# Point mutations in a minibinder against a STAS/SEC14 domain-containing protein

The target was a STAS/SEC14 domain-containing protein from Alphaproteobacteria.

Target sequence: MIEILPAPDHVVAMRLAGVLSEADYGRAIAETEAKLQRHDRVGAYVDMTDFDDMTAEAAARYASFSREKMGQAGRFPRKAVITDKQWLRVLIDAIDPLVPEVEARAFTSSERDEAMAWASEVASA

Starting binder sequence: SQWVQDLTEKAEEGVKLGLTFDQMRKFLEDFARKHYPDHLDGVKNFFDKIQNAGLSDDEKAQVVKNMPKKLRLRMN

Predicted complex (target, then binder):
């Protein structure tokens, strides 16, 4: 399941819960595209504390979207990920240098307000 | 970047093969050495960061299992 969260208009904010379907990811894509049409730079806030997995169909749709948007990576300068799993924080940090166009940070569930503030600072750049 | 997409696909193959952390490291470093030699140091640094983070063997297994999905999510 994906829940769209309240956020500034220049931030896409969502909570991922359970196993994500193709329809779930389609809603996330539509929300993201709508904000990109209104703003040159969009922050991302993704709460993964309850996330389990995604279906093969969701992974395929996500992979297709990623290929289509590859040249627009600079439009997502900050991506905040909320997780209490240390191994996931380590993985996010290790991936960061491989995709230098996007700065990603992991935050714990007690740091949600800090995460939102950090992701929102993309407009000042 | 095409090289990160190709690396991700290779990582998915490694997950299907049930590779351990050390096996996946060799698998992806060998891939990068052959096909993307200018990026080999980046692949080594990726694995060094994970290896040096003090994770348990179970946590390293979670990293291996989930790295292809997180690479795909990040390229968004």
């Amino acid at each position: 399941m994906i829940e769209i969260l309240p956020a500034p208009d220049h931030v896409v904010a969502m909570r991922l819960a359970g196993v994500l379907s193709e329809a779930d990811y389609g809603r996330a894509i539509a929300e993201t595209e709508a904000k990109l049409q209104r703003h040159d730079r969009v922050g991302a806030y993704v709460d993964m504390t309850d996330f389990d997995d995604m279906t093969a169909e969701a992974a395929a749709r996500y992979a297709s979207f990623s290929r289509e948007k590859m040249g627009q990576a600079g439009r997502f300068p900050r991506k905040a990920v909320i997780t209490d799993k240390q191994w996931l924080r380590v993985l996010i940090d290790a991936i960061d240098p491989l995709v230098p166009e996007v700065e990603a940070r992991a935050f714990t569930s007690s740091e949600r307000d800090e995460a939102m503030a950090w992701a929102s600072e993309v407009a000042s750049a | 970047s095409q090289w990160v997409q190709d690396l991700t696909e290779k990582a998915e193959e490694g997950v299907k093969l049930g590779l351990t952390f050390d096996q996946m490291r060799k698998f992806l470093e060998d891939f990068a050495r052959k096909h993307y030699p200018d990026h080999l140091d980046g692949v080594k640094n990726f694995f060094d960061k994970i290896q040096n983070a003090g994770l348990s063997d179970d946590e390293k297994a979670q990293v291996v299992k989930n790295m292809p999905k997180k690479l795909r999510l990040r390229m968004n």

All structures and binding effects described here were computed predictions, not measurements.

## Ala53Lys

The Ala53Lys mutant scored about level with the starting design, which remained the template, the best design so far and the basis for the next mutant. In the binder's third helix, alanine and lysine both rested against target Val90, so the extra length and charge found no new partner.

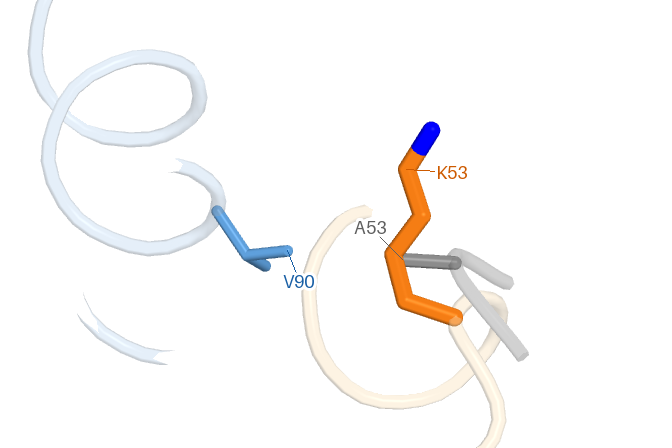
Ala53Lys beside target Val90, with the old side chain in gray, the new one in orange and the target in blue. The close-ups each come from a single predicted structure, whose polar contacts are dashed; a bond that most other predictions lack is treated as absent in the text.

## Leu73Ile

Leu73Ile, in the binder's fourth helix, made no appreciable difference and was set aside. Isoleucine preserved leucine's contact with target Tyr62. Backbone hydrogen bonds to target Tyr62 and Lys79 appeared, without evident benefit.

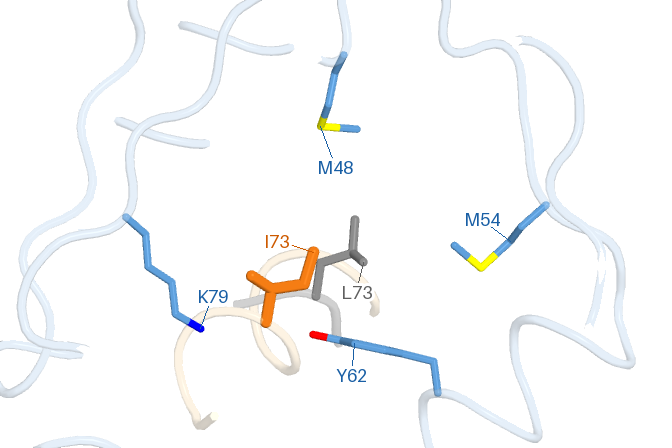
Leu73Ile with target Met48, Met54, Tyr62 and Lys79.

## Asn76Thr

At the binder's C-terminus, Asn76Thr was neutral by the score. Asparagine had only grazed target Phe65 and Ser66, whereas threonine settled against both and made a backbone hydrogen bond to target Lys79. The closer fit brought no clear advantage, and the template kept asparagine.

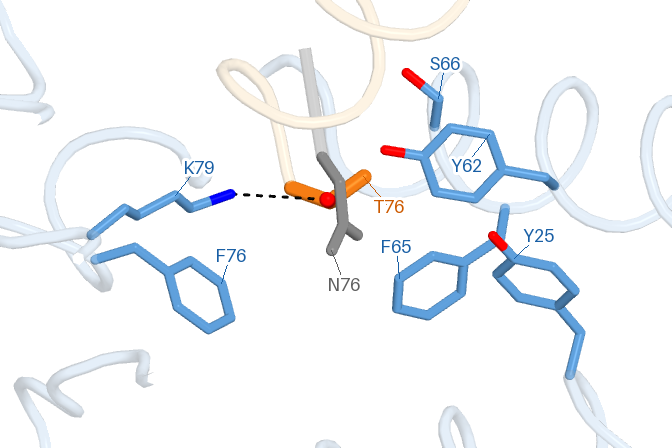
Asn76Thr with target residues including Phe65, Ser66 and Lys79.

## Ser1Trp

Ser1Trp was expected to hurt binding and was dropped. The binder's N-terminal serine had no consistent partner, while tryptophan reached target Met70, and binder Asn76 gained a hydrogen bond to target Tyr25. These added contacts did not explain the decline.

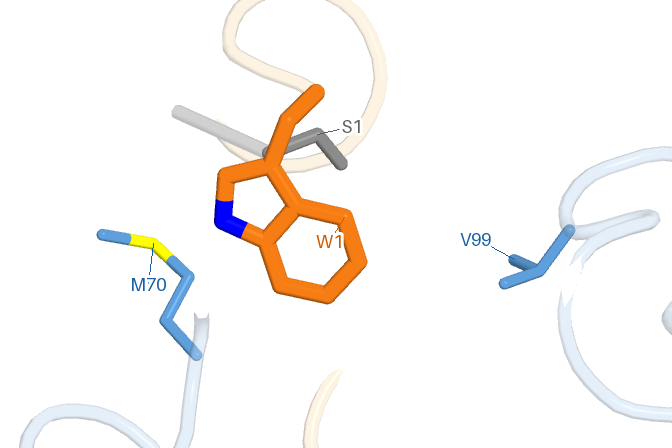
Ser1Trp with target Met70 and Val99.

## Lys69Phe

Lys69Phe was superior by the score and became the template. Lysine, in the fourth helix, had formed a salt bridge with target Asp53. Phenylalanine instead nestled among target Leu16, Tyr25, Phe51, Met54 and Tyr62, a largely nonpolar group suited to an aromatic ring.

Meanwhile, binder Lys65 took over the salt bridge, and binder Lys70 gained contact with target Met48 and Ile92. The benefit may have come from covering more hydrophobic surface while still giving Asp53 a partner.

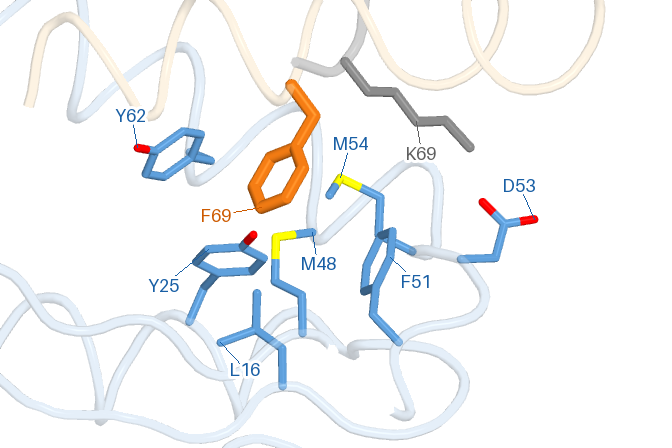
Lys69Phe amid target Leu16, Tyr25, Phe51, Asp53, Met54 and Tyr62.

## Lys70Ile

Lys70Ile was expected to help binding, and the template became Lys69Phe+Lys70Ile. The lysine had lain among target Met48, Leu88, Leu91 and Ile92; isoleucine retained these neighbors and added Ile95. Burying an unpaired charge is costly, so a nonpolar side chain probably suited this patch better.

Elsewhere, binder Val4, Val63 and Asn76 picked up target Val99, Leu91 and Phe76, respectively, while binder Trp3, Phe69 and Leu73 lost their packing against target Leu98, Tyr25 and Tyr62.

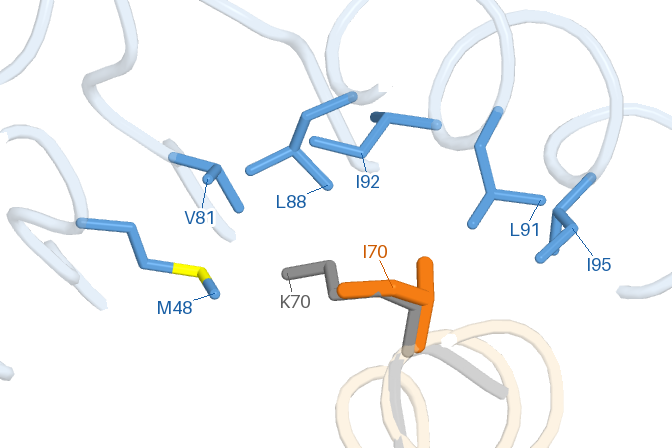
Lys70Ile amid target Met48, Leu88, Leu91, Ile92 and Ile95.

## Phe69Arg

Phe69Arg scored on a par with the template, so phenylalanine stayed. Arginine gave up the ring's contacts with target Leu16, Met48 and Tyr62, kept Met54 and formed a salt bridge with Asp53. With binder Ile70 present, a ring at position 69 was therefore not essential. Arginine's mix of charge pairing and packing, which the original lysine had not shown, may have compensated.

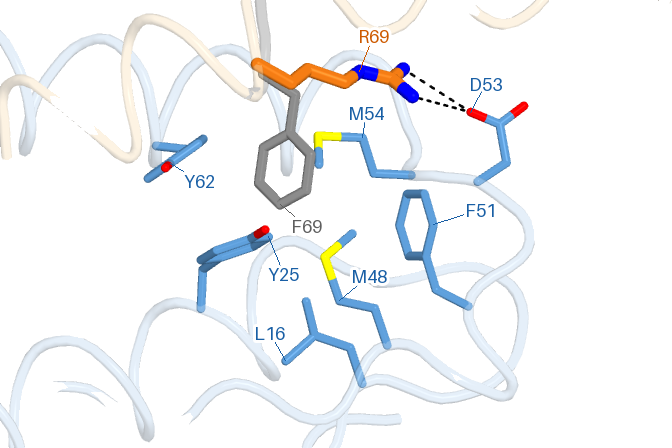
Phe69Arg with target Leu16, Met48, Asp53, Met54 and Tyr62.

## Asn76Ser

The score hardly moved with Asn76Ser, which was not retained. The binder's last residue traded packing against target Phe76 for a hydrogen bond to Tyr62 and a backbone hydrogen bond to Lys79. Like the threonine mutant, this suggested that the terminus tolerated various small polar residues.

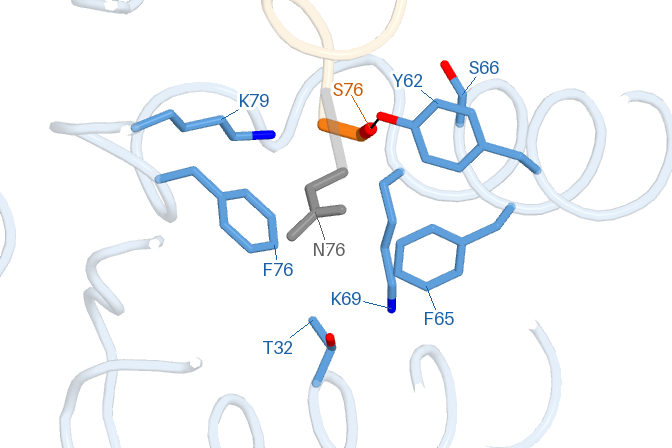
Asn76Ser with target residues including Tyr62, Phe76 and Lys79.

## Leu55Trp

Leu55Trp was far inferior by the score and was rejected. From the loop between the third and fourth helices, leucine had touched target Trp87 and Val90. Tryptophan kept both and added Gln86, but binder Ala53 lost target Val90, binder Val63 lost target Leu91, and binder Arg74 lost its hydrogen bond to the backbone of target Val99. The bulky ring may have disturbed how the surrounding helices sat on the target.

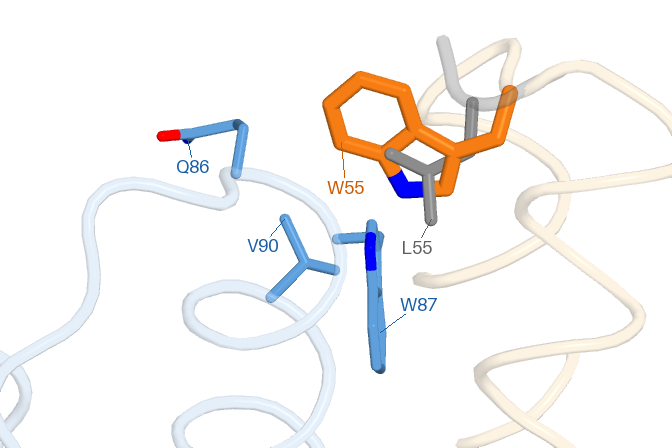
Leu55Trp beside target Gln86, Trp87 and Val90.

## Lys65Arg

Lys65Arg was expected neither to help nor to hurt, and the template stood. Arginine maintained the salt bridge from the fourth helix to target Asp53 and also leaned against that residue, while binder Ala53 gained a backbone hydrogen bond to target Gln86. Either positive side chain seemed adequate.

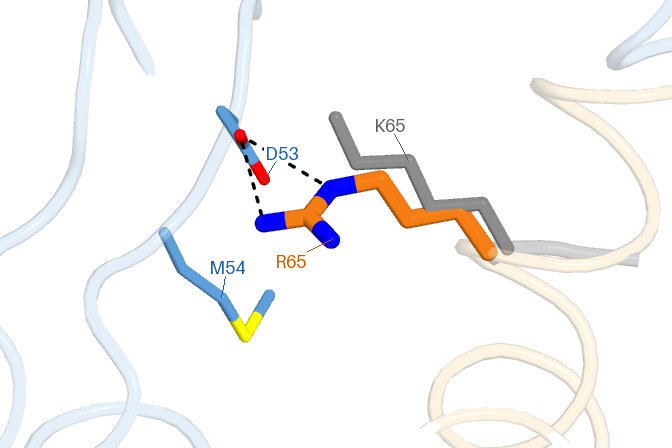
Lys65Arg beside target Asp53 and Met54.

## Arg74Val

By the score, Arg74Val was superior, and it joined the template. Near the end of the fourth helix, arginine had contacted target Ile95, Val99 and Ala104, formed a salt bridge with Asp96 and hydrogen-bonded to the backbones of Val99 and Val102. Valine surrendered those polar links, fitted against target Ile95, Val99, Val102 and Ala104, and made a backbone hydrogen bond to Lys79. A compact hydrophobic residue plausibly matched these surroundings better than a long charged one.

Shifts in the first helix may also have contributed: binder Gln2, Trp3 and Gln5 engaged target Met70, Leu98 and Ser66, respectively, although binder Val4 left target Val99.

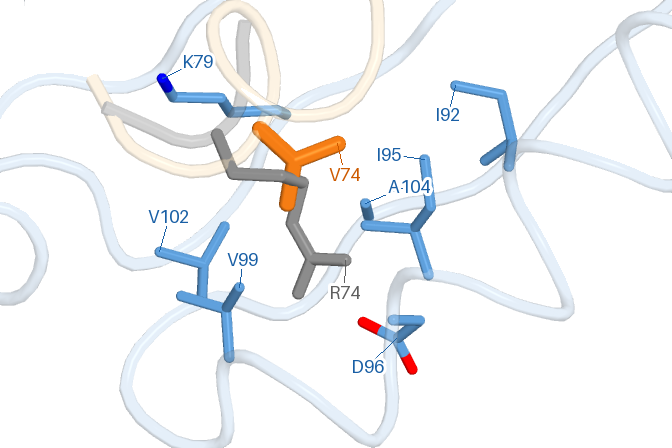
Arg74Val amid target Lys79, Ile95, Asp96, Val99, Val102 and Ala104.

## Glu59Tyr

Glu59Tyr left predicted binding essentially unchanged and was not adopted. At this fourth-helix position, glutamate and tyrosine both lay against target Trp87, and the aromatic ring reached nothing new.

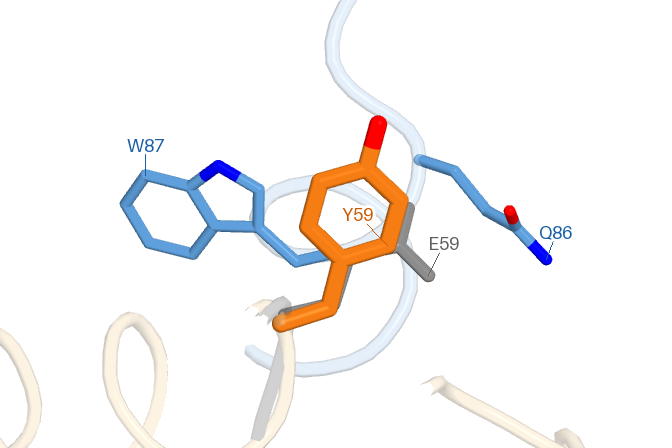
Glu59Tyr beside target Gln86 and Trp87.

## Val63Ile

One helical turn along, Val63Ile roughly tied with the template, which kept valine. Both branched side chains touched target Trp87 and Leu91, so the site apparently accommodated an extra carbon without rewarding it.

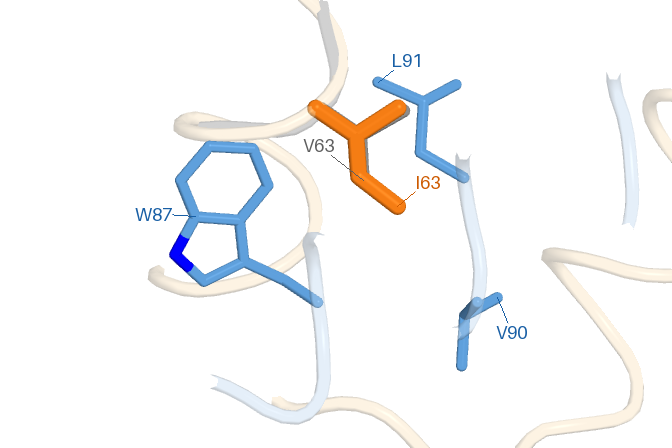
Val63Ile with target Trp87, Val90 and Leu91.

## Gln5Met

In the first helix, Gln5Met was neutral by the score and was not carried forward. Glutamine had hydrogen-bonded to target Ser66 and touched Met70, whereas methionine lay along Ser66, Arg67 and Met70. Binder Asn76 also lost its hydrogen bond to target Ser66. The added packing may have just offset the lost bonds.

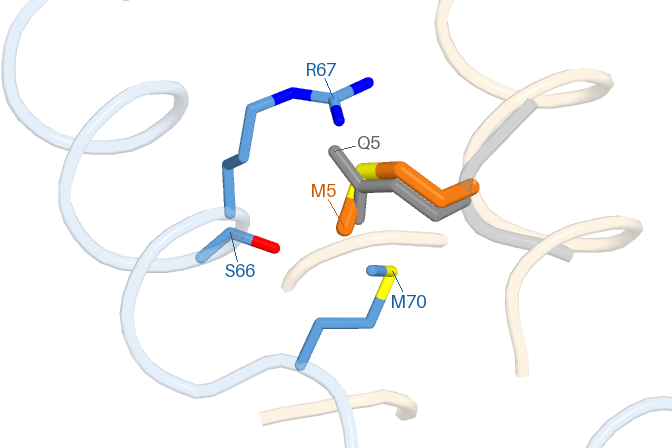
Gln5Met with target Ser66, Arg67 and Met70.

## Arg72Leu

Arg72Leu was inferior by the score, so arginine remained at this fourth-helix position. Leucine still touched target Tyr62, Ala63 and Ser66, but the backbone hydrogen bond to Tyr62 disappeared. Binder Gln5 also lost its hydrogen bond to target Ser66, and binder Val74 parted from target Val102. Arginine may have seated the helix better on this partly polar surface.

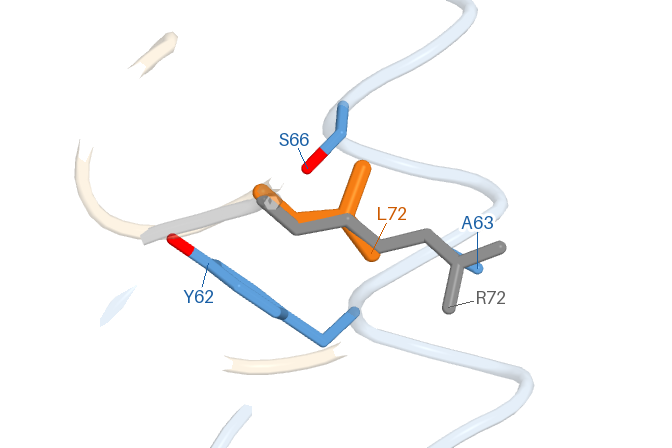
Arg72Leu with target Tyr62, Ala63 and Ser66.

## Glu9Asp

Glu9Asp had little effect on the score, and the template was left alone. Both acidic side chains formed a salt bridge from the binder's first helix to target Arg67, suggesting that this pairing tolerated a shorter reach.

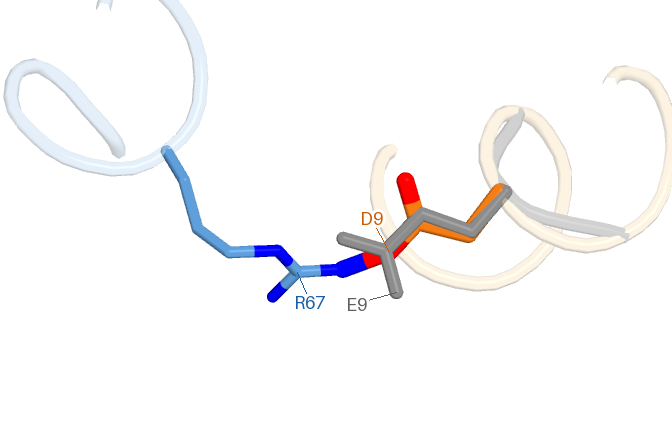
Glu9Asp beside target Arg67.

## Lys69Phe+Lys70Ile+Arg74Val

The best design overall was Lys69Phe+Lys70Ile+Arg74Val. It was far superior to the starting binder by the score, and its interface was predicted with confidence.

Final binder sequence: SQWVQDLTEKAEEGVKLGLTFDQMRKFLEDFARKHYPDHLDGVKNFFDKIQNAGLSDDEKAQVVKNMPFILRLVMN

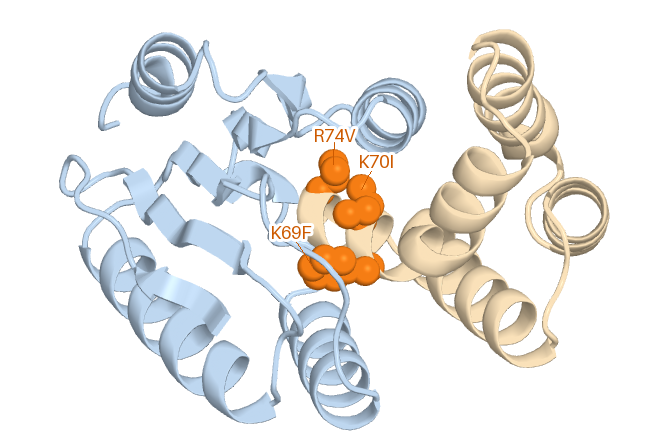
The whole final complex, with the target in pale blue, the binder in pale orange and the Lys69Phe+Lys70Ile+Arg74Val side chains as orange spheres.

## What the predictions favored

The predictions favored a hydrophobic face on the binder's fourth helix, with branched nonpolar residues at positions 70 and 74. Ile70 met target Met48, Leu88, Leu91, Ile92 and Ile95, and Val74 met target Ile95, Val99, Val102 and Ala104. At position 69, near target Met54 and Tyr62, phenylalanine was preferred to lysine, although arginine did about as well in a later template.

Binder Phe46 and Ile50, never mutated, extended the nonpolar contact along the target helix bearing Val90 and Ala94, while binder Leu55 and Val63 covered target Trp87. Around this core, salt bridges to target Asp53 and Arg67 accepted either lysine or arginine at binder position 65 and either acid at position 9. Binder positions 5, 53, 59, 63, 73 and 76 tolerated the substitutions tried without clear gain.

The predictions argued against tryptophan at binder position 1 and especially 55, and against leucine in place of Arg72. Added hydrophobicity was expected to help binding where it replaced a charged residue beside a nonpolar patch of the target, but extra bulk or extra contacts alone were no reliable guide.